The target was a ketosteroid isomerase homolog from Pseudomonadota.

Target sequence: MPDRRSILRSPLALTAGMLAVSFMAPLQAQAVAPSGASAVREAEIAFAATMAKRDFKAFAEFVAEDAIFINGSKPLRGRAAVLAEWKRFFDGAEAPFSWAPDLVEALPDGTLAYSTGPVHAKGKLVARFASTWRLDPDGRWRVVFDNGSDVCDCKR

Starting minibinder sequence: QEDVLDQYRRIRRRGGPGAEREVRELLRAFEREFRHHRHHHHHHHNDDLQDDLEILKILLMMFFR

A model of the two together, with the target as the first chain:
């Protein structure tokens, strides 16, 4: 079985890097502060991982102080309200649902972003989430709006 | 016959001031049906119903509390 380190050091990786530079992308553009989209995709994945890990304290760190979670007929306004309602999802040993982003877009200034993706429970697609993320002054991305929507049943 | 999740989705899509009550009524009716079917010992049917029951409870907690 080949060593993964030897695969990662293959000459093909160096050739690909040279081609990217020669294609016109200015190195200055690649050296710009990381795009909000990449950072938010990572933040959304880490946020979903708190549910899988049963880590409510980590979950809370992703929720902005002024967040609004829009659910059905009654929005949850503020981090305290969000945490009061979401704590019950962390009470059991098994996560009740999971999610992952399949679309992330950031505004050009890199401080506000939108993510959406599937929500699964019991191996079934049950909903989609949509989240708005803000880069807070402390350098952390936090959720400021969160909403869920139903899946279209026309495919069933 | 009717998938309980399809019934849930119809209520959710319509929305309106009675939607939460309708979903809670749907859950109570489905729980009664699930206890009846479990009592009759129908393995494959009971597994499908249990998954749908758990999903409906999750959706209620996510969207209606």
């Amino acid at each position: 079985m080949p060593d993964r380190r030897s695969i990662l050091r293959s000459p093909l990786a160096l050739t690909a890097g040279m081609l990217a530079v020669s294609f016109m992308a200015p190195l200055q553009a690649q050296a710009v502060a990381p795009s909000g989209a990449s950072a938010v995709r990572e933040a959304e994945i880490a946020f979903a991982a708190t549910m899988a890990k049963r880590d409510f304290k980590a979950f809370a760190e992703f929720v902005a102080e002024d967040a609004i979670f829009i659910n059905g007929s009654k929005p949850l306004r503020g981090r305290a309200a969000v945490l009061a309602e979401w704590k019950r999802f962390f009470d059991g040993a098994e996560a009740p649902f999971s999610w992952a982003p399949d679309l992330v877009e950031a505004l050009p200034d890199g401080t506000l972003a939108y993510s959406t993706g599937p929500v699964h429970a019991k191996g079934k697609l049950v909903a989609r989430f949509a989240s708005t993320w803000r880069l807070d002054p402390d350098g952390r991305w936090r959720v400021v709006f969160d909403n869920g929507s139903d899946v279209c049943d026309c495919k069933r | 016959q009717e998938d309980v999740l399809d019934q849930y989705r119809r209520i959710r899509r319509r929305g309106g001031p009675g939607a939460e009550r309708e979903v809670r009524e749907l859950l109570r009716a489905f729980e009664r049906e699930f206890r009846h079917h479990r009592h009759h010992h129908h393995h494959h049917h009971n597994d499908d119903l249990q998954d749908d029951l758990e999903i409906l409870k999750i959706l209620l907690m996510m969207f209606f509390r």

All structures and outcomes described here were computed, with predicted complexes scored at their interface, and none was measured.

## Variant 1: position 65

Proline in place of Arg65, the binder's last residue, was predicted to improve binding. Arginine had formed a salt bridge with target Glu85 but lay near the like-charged target Arg88. Proline still touched Glu85, and relief from repulsion may have outweighed the lost bridge. Binder Tyr8 also gained a hydrogen bond to target Asp150. This variant became the template, the best design so far and the basis for further mutations.

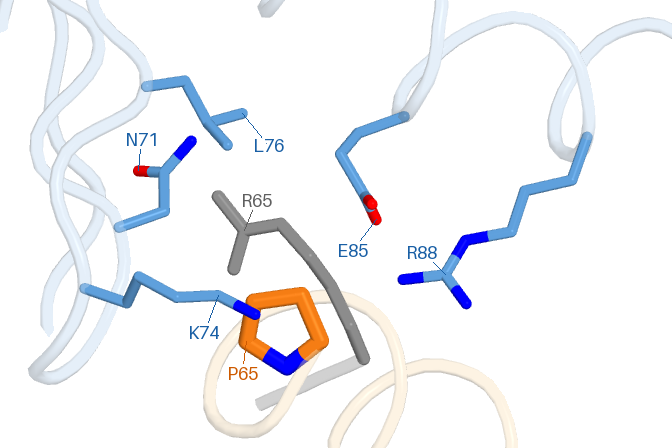
Proline (orange) in place of Arg65 (gray), with target residues including Glu85 and Arg88 in blue. Here and below, any dashes link polar atoms that lie close in one sampled model; some don't hold up in repeat predictions, and the text doesn't count them.

## Variant 2: position 35

Glutamate in place of Arg35, in helix 2, left predicted affinity about the same. Neither residue made steady contact with the target, which may explain why charge reversal was tolerated. Binder Arg13 gained a salt bridge to target Asp153 without evident benefit, and the template was retained.

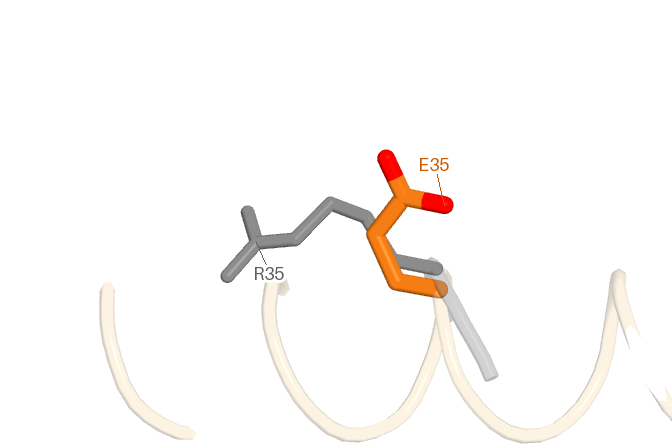
Glutamate in place of Arg35, with no target residue nearby.

## Variant 3: positions 62 and 65

With glutamine in place of both Met62, in helix 3, and the terminal Pro65, predicted binding was far weaker. Methionine's packing against target Phe97 gave way to a backbone hydrogen bond with target Asn71, while Gln65 only grazed target Lys74, Glu85 and Arg88. Polar amides probably replaced the nonpolar contacts poorly, although either mutation could have dominated.

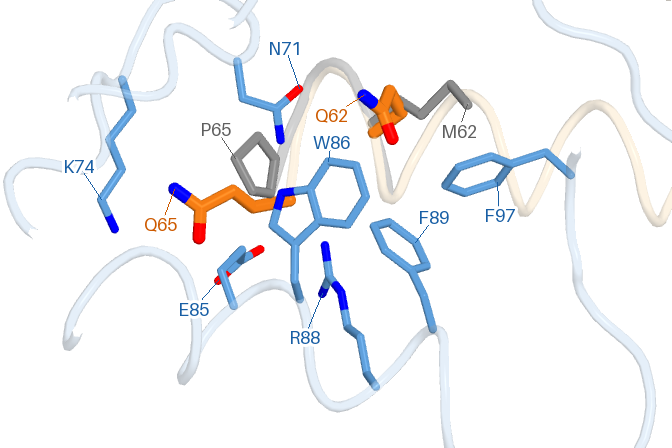
Glutamines in place of Met62 and Pro65, near target Asn71, Glu85, Arg88 and Phe97.

## Variant 4: positions 12 and 61

Phenylalanine in place of Arg12, in helix 1, with valine in place of Met61, in helix 3, was inferior by the score. Phe12 touched target Asp150 but could not pair with its charge. Binder Arg13 took over that salt bridge, and binder Tyr8 lost its hydrogen bond. Valine, like methionine, contacted target Arg88 and Phe89, though its shorter side chain may have fitted less well.

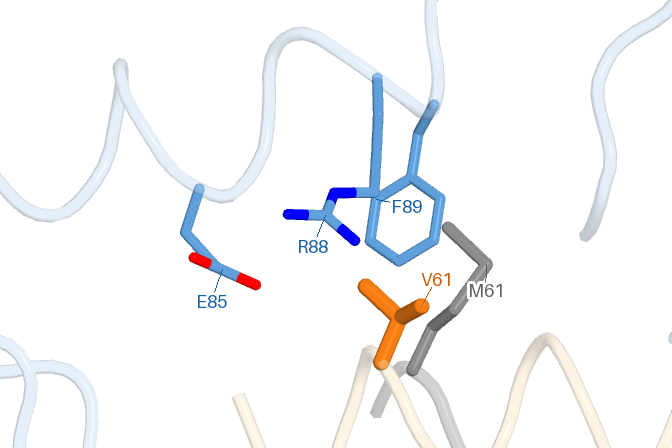
Valine in place of Met61, beside target Glu85, Arg88 and Phe89.

## Variant 5: positions 9 and 12

Tyrosine in place of both Arg9 and Arg12, in helix 1, gave essentially unchanged predicted binding. Arg9 had scarcely reached target Leu125, whereas Tyr9 hydrogen-bonded to the backbone of target Val126 and lay against Asp150 and Val151. The salt bridge to Asp150 again passed from binder position 12 to Arg13, and binder Tyr8 lost its bond. Gains and losses may have canceled, and neither tyrosine was kept.

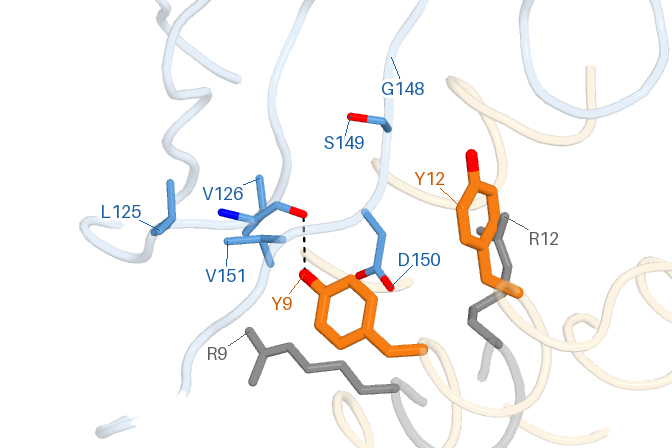
Tyrosines in place of Arg9 and Arg12, near target Val126, Asp150 and Val151.

## Variant 6: position 26

Alanine in place of Leu26, in helix 2, was predicted to impair binding. Neither residue steadily touched the target, yet binder Tyr8 lost its bond to target Asp150, and binder Phe63 lost contact with target Ser149. The larger leucine may have supported the binder's fold.

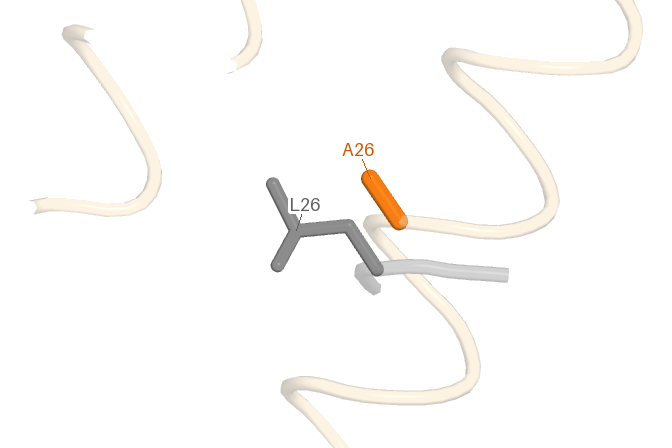
Alanine in place of Leu26, away from the target.

## Variant 7: position 8

With leucine in place of Tyr8, in helix 1, predicted affinity decreased sharply. Lacking a hydroxyl, leucine could not hydrogen-bond to target Asp150 and made no lasting target contact. Binder Phe63 also left target Ser149. Variants 5 and 6 had lost both interactions at less cost, so the aromatic ring itself may also have mattered.

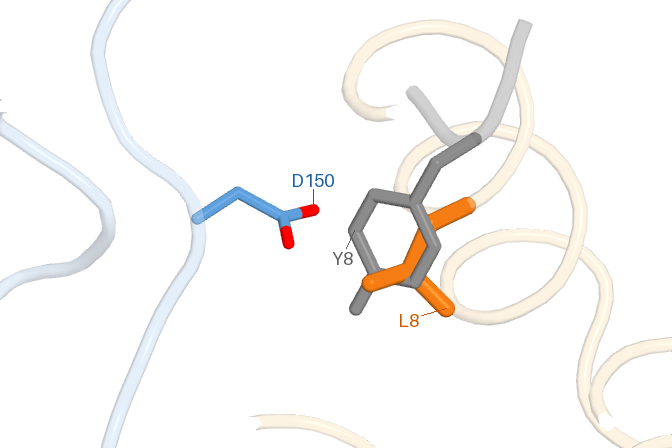
Leucine in place of Tyr8, near target Asp150.

## Variant 8: positions 29 and 50

Arginine in place of Ala29, in helix 2, together with lysine in place of Gln50, in helix 3, was superior by the score. Both added positive charge, but neither position engaged the target before or after, so the contacts did not explain the gain. Both mutations entered the template.

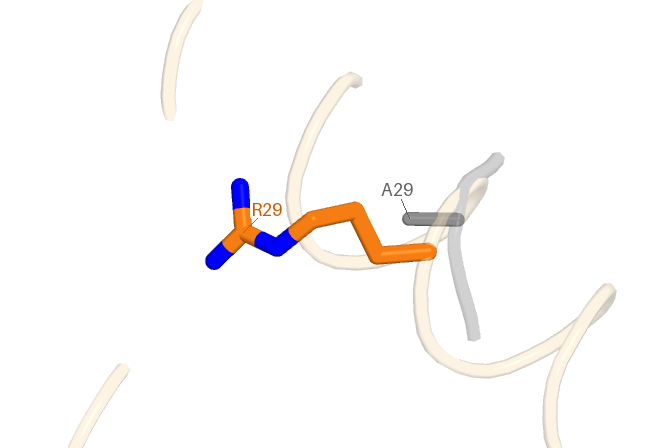
Arginine in place of Ala29, with no target residue nearby.

## Variant 9: position 54

The variant with leucine in place of Glu54, in helix 3, was predicted to bind worse. Glutamate had both rested against target Lys122 and formed a salt bridge with it. Leucine preserved only the packing, suggesting that the charge pair was useful.

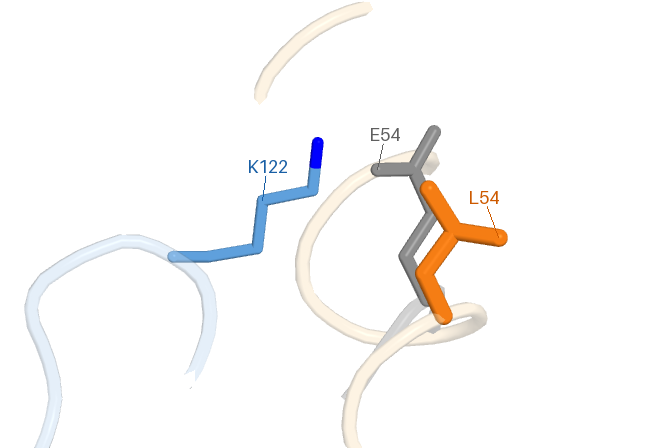
Leucine in place of Glu54, beside target Lys122.

## Variant 10: position 55

Tyrosine in place of Ile55, in helix 3, was predicted to impair binding severely. Isoleucine had nestled against target Ala121, Lys122 and Lys124. The variant could not be placed reliably on the target, so its contacts were unknown, but a large, hydroxyl-bearing ring may have fitted this site poorly.

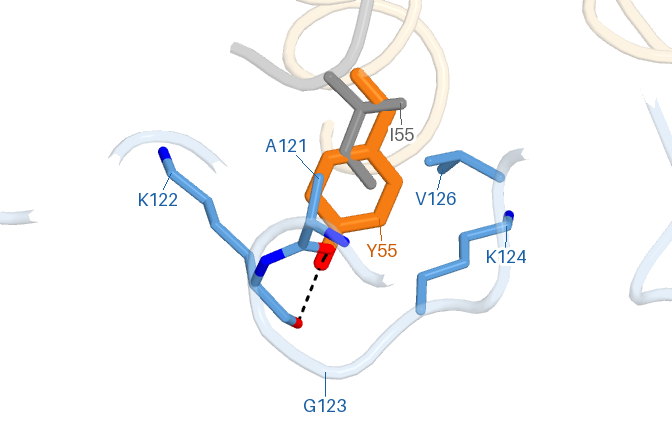
Tyrosine in place of Ile55, near target Ala121, Lys122 and Lys124.

## Variant 11: positions 12 and 13

Predicted binding was weaker with lysine in place of Arg12 and isoleucine in place of Arg13, both in helix 1. Lysine maintained the packing and salt bridge with target Asp150, but isoleucine lost Arg13's contact with target Val151. That loss was a plausible cause, though lysine may also have been an imperfect substitute.

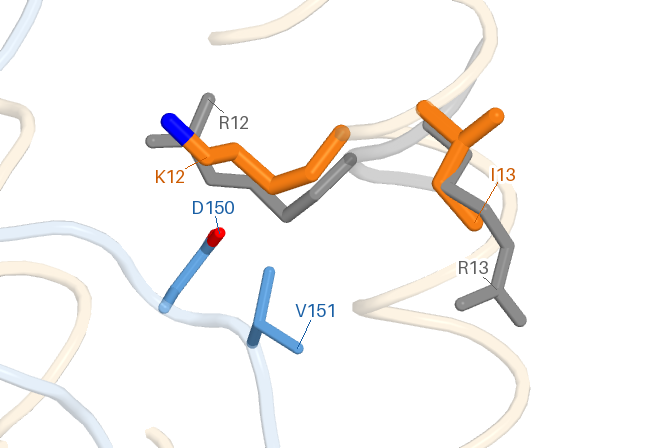
Lysine and isoleucine in place of Arg12 and Arg13, near target Asp150 and Val151.

## Variant 12: positions 51 and 55

Methionine in place of Asp51 and serine in place of Ile55, both in helix 3, greatly decreased predicted affinity. Aspartate had touched target Lys122, next to the surface covered by isoleucine. The new binding geometry was uncertain. Removing either the negative charge or the nonpolar bulk could have been responsible.

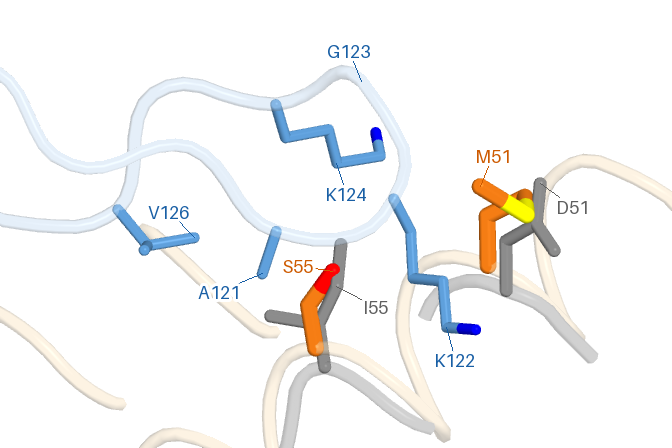
Methionine and serine in place of Asp51 and Ile55, near target Ala121, Lys122 and Lys124.

## Variant 13: positions 12 and 54

Lysine in place of Arg12, in helix 1, with aspartate in place of Glu54, in helix 3, was inferior by the score. Aspartate kept the packing and salt bridge with target Lys122. Lysine, however, now only brushed target Asp150, and binder Tyr8 and Phe63 lost their contacts with that residue. Conserving charge had not conserved the interactions around Asp150, which may explain the decline.

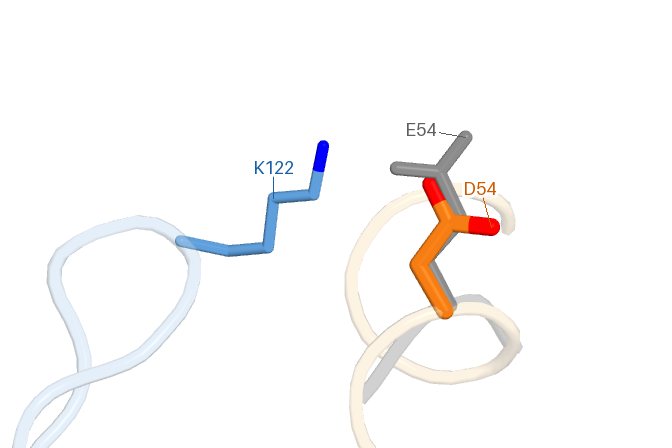
Aspartate in place of Glu54, beside target Lys122.

## Variant 14: positions 9 and 58

With phenylalanine in place of Arg9, in helix 1, and threonine in place of Ile58, in helix 3, predicted affinity increased. Arginine's hydrogen bond to the backbone of target Leu125 gave way to ring packing against target Val126, Asp150 and Arg156. The smaller threonine still met target Phe97 but no longer Pro96. The ring's broader contact was a likely contributor, though neither mutation was tested alone. Both joined the template.

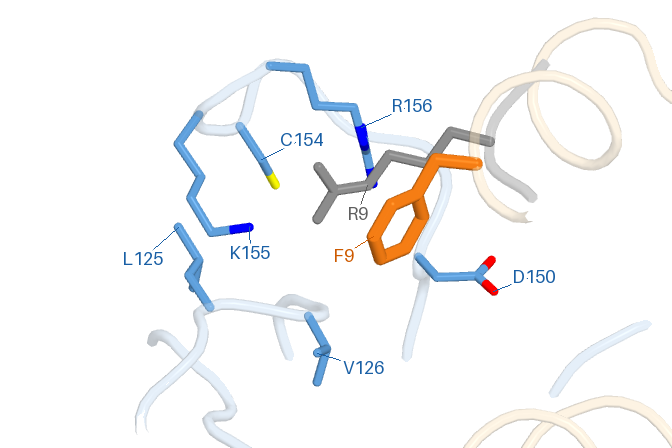
Phenylalanine in place of Arg9, near target Val126, Asp150 and Arg156.

## Variant 15: position 31

Glutamine in place of Glu31, in helix 2, weakened predicted binding. Neither side chain had a steady target partner, but binder Phe9 shifted from target Val126 and Arg156 to Val151 and Cys152. The contacts did not reveal why removing this charge had that effect.

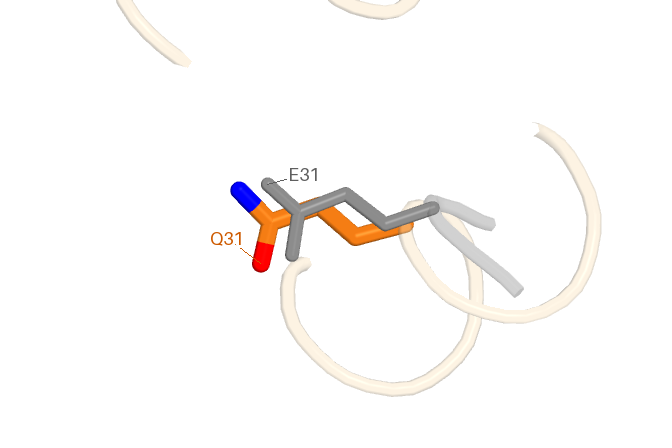
Glutamine in place of Glu31, away from the target.

## Variant 16: positions 52 and 55

The variant with tyrosine in place of Asp52 and aspartate in place of Ile55, both in helix 3, was predicted to bind far worse. No dependable arrangement of the complex emerged. Tyrosine could not reproduce Asp52's salt bridge to target Lys124, and aspartate put a charge where isoleucine had packed against target Ala121, Lys122 and Lys124. Either change may have been costly.

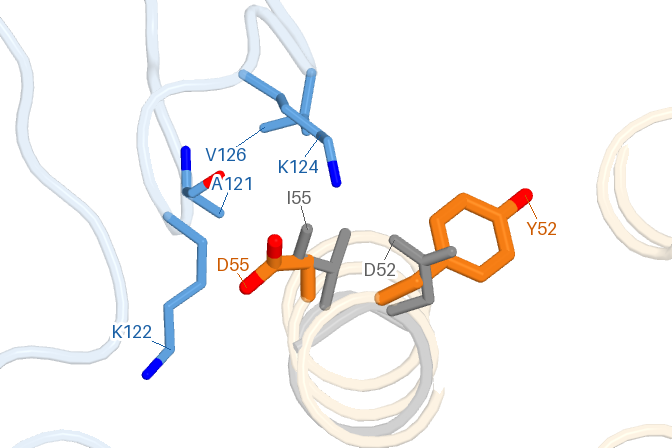
Tyrosine and aspartate in place of Asp52 and Ile55, near target Ala121, Lys122 and Lys124.

## What the predictions favored

The best design was variant 14, carrying Phe9, Arg29, Lys50, Thr58 and Pro65. It had a confidently modeled interface and was predicted to bind far better than the starting design.

Final sequence: QEDVLDQYFRIRRRGGPGAEREVRELLRRFEREFRHHRHHHHHHHNDDLKDDLEILKTLLMMFFP

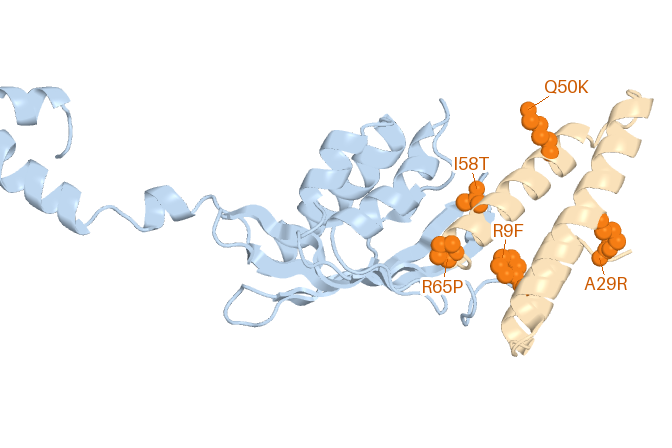
The final complex, with the target pale blue, the binder pale orange and the changed side chains as orange spheres.

In helix 1, the predictions favored residues that surrounded target Asp150: Tyr8 as a hydrogen-bond donor, an aromatic ring at position 9 and Arg12 as a charge partner.

In helix 3, they favored Ile55 against target Ala121, Lys122 and Lys124, flanked by acidic Asp52 and Glu54 pairing with those lysines. Binder Met61 and Met62 supplied nonpolar contact with target Phe89, and Met62 joined Thr58 against target Phe97. Binder Leu59 and Phe63, never varied, covered target Val126 and Ala127, respectively. At the binder's end, proline was preferred to a positive charge near target Arg88.

The changes most disfavored were leucine at binder position 8, paired glutamines at 62 and 65, and every variant that replaced Ile55, whether with a bulky, small polar or charged residue. The predictions also favored keeping binder Leu26 and Glu31, although neither steadily touched the target.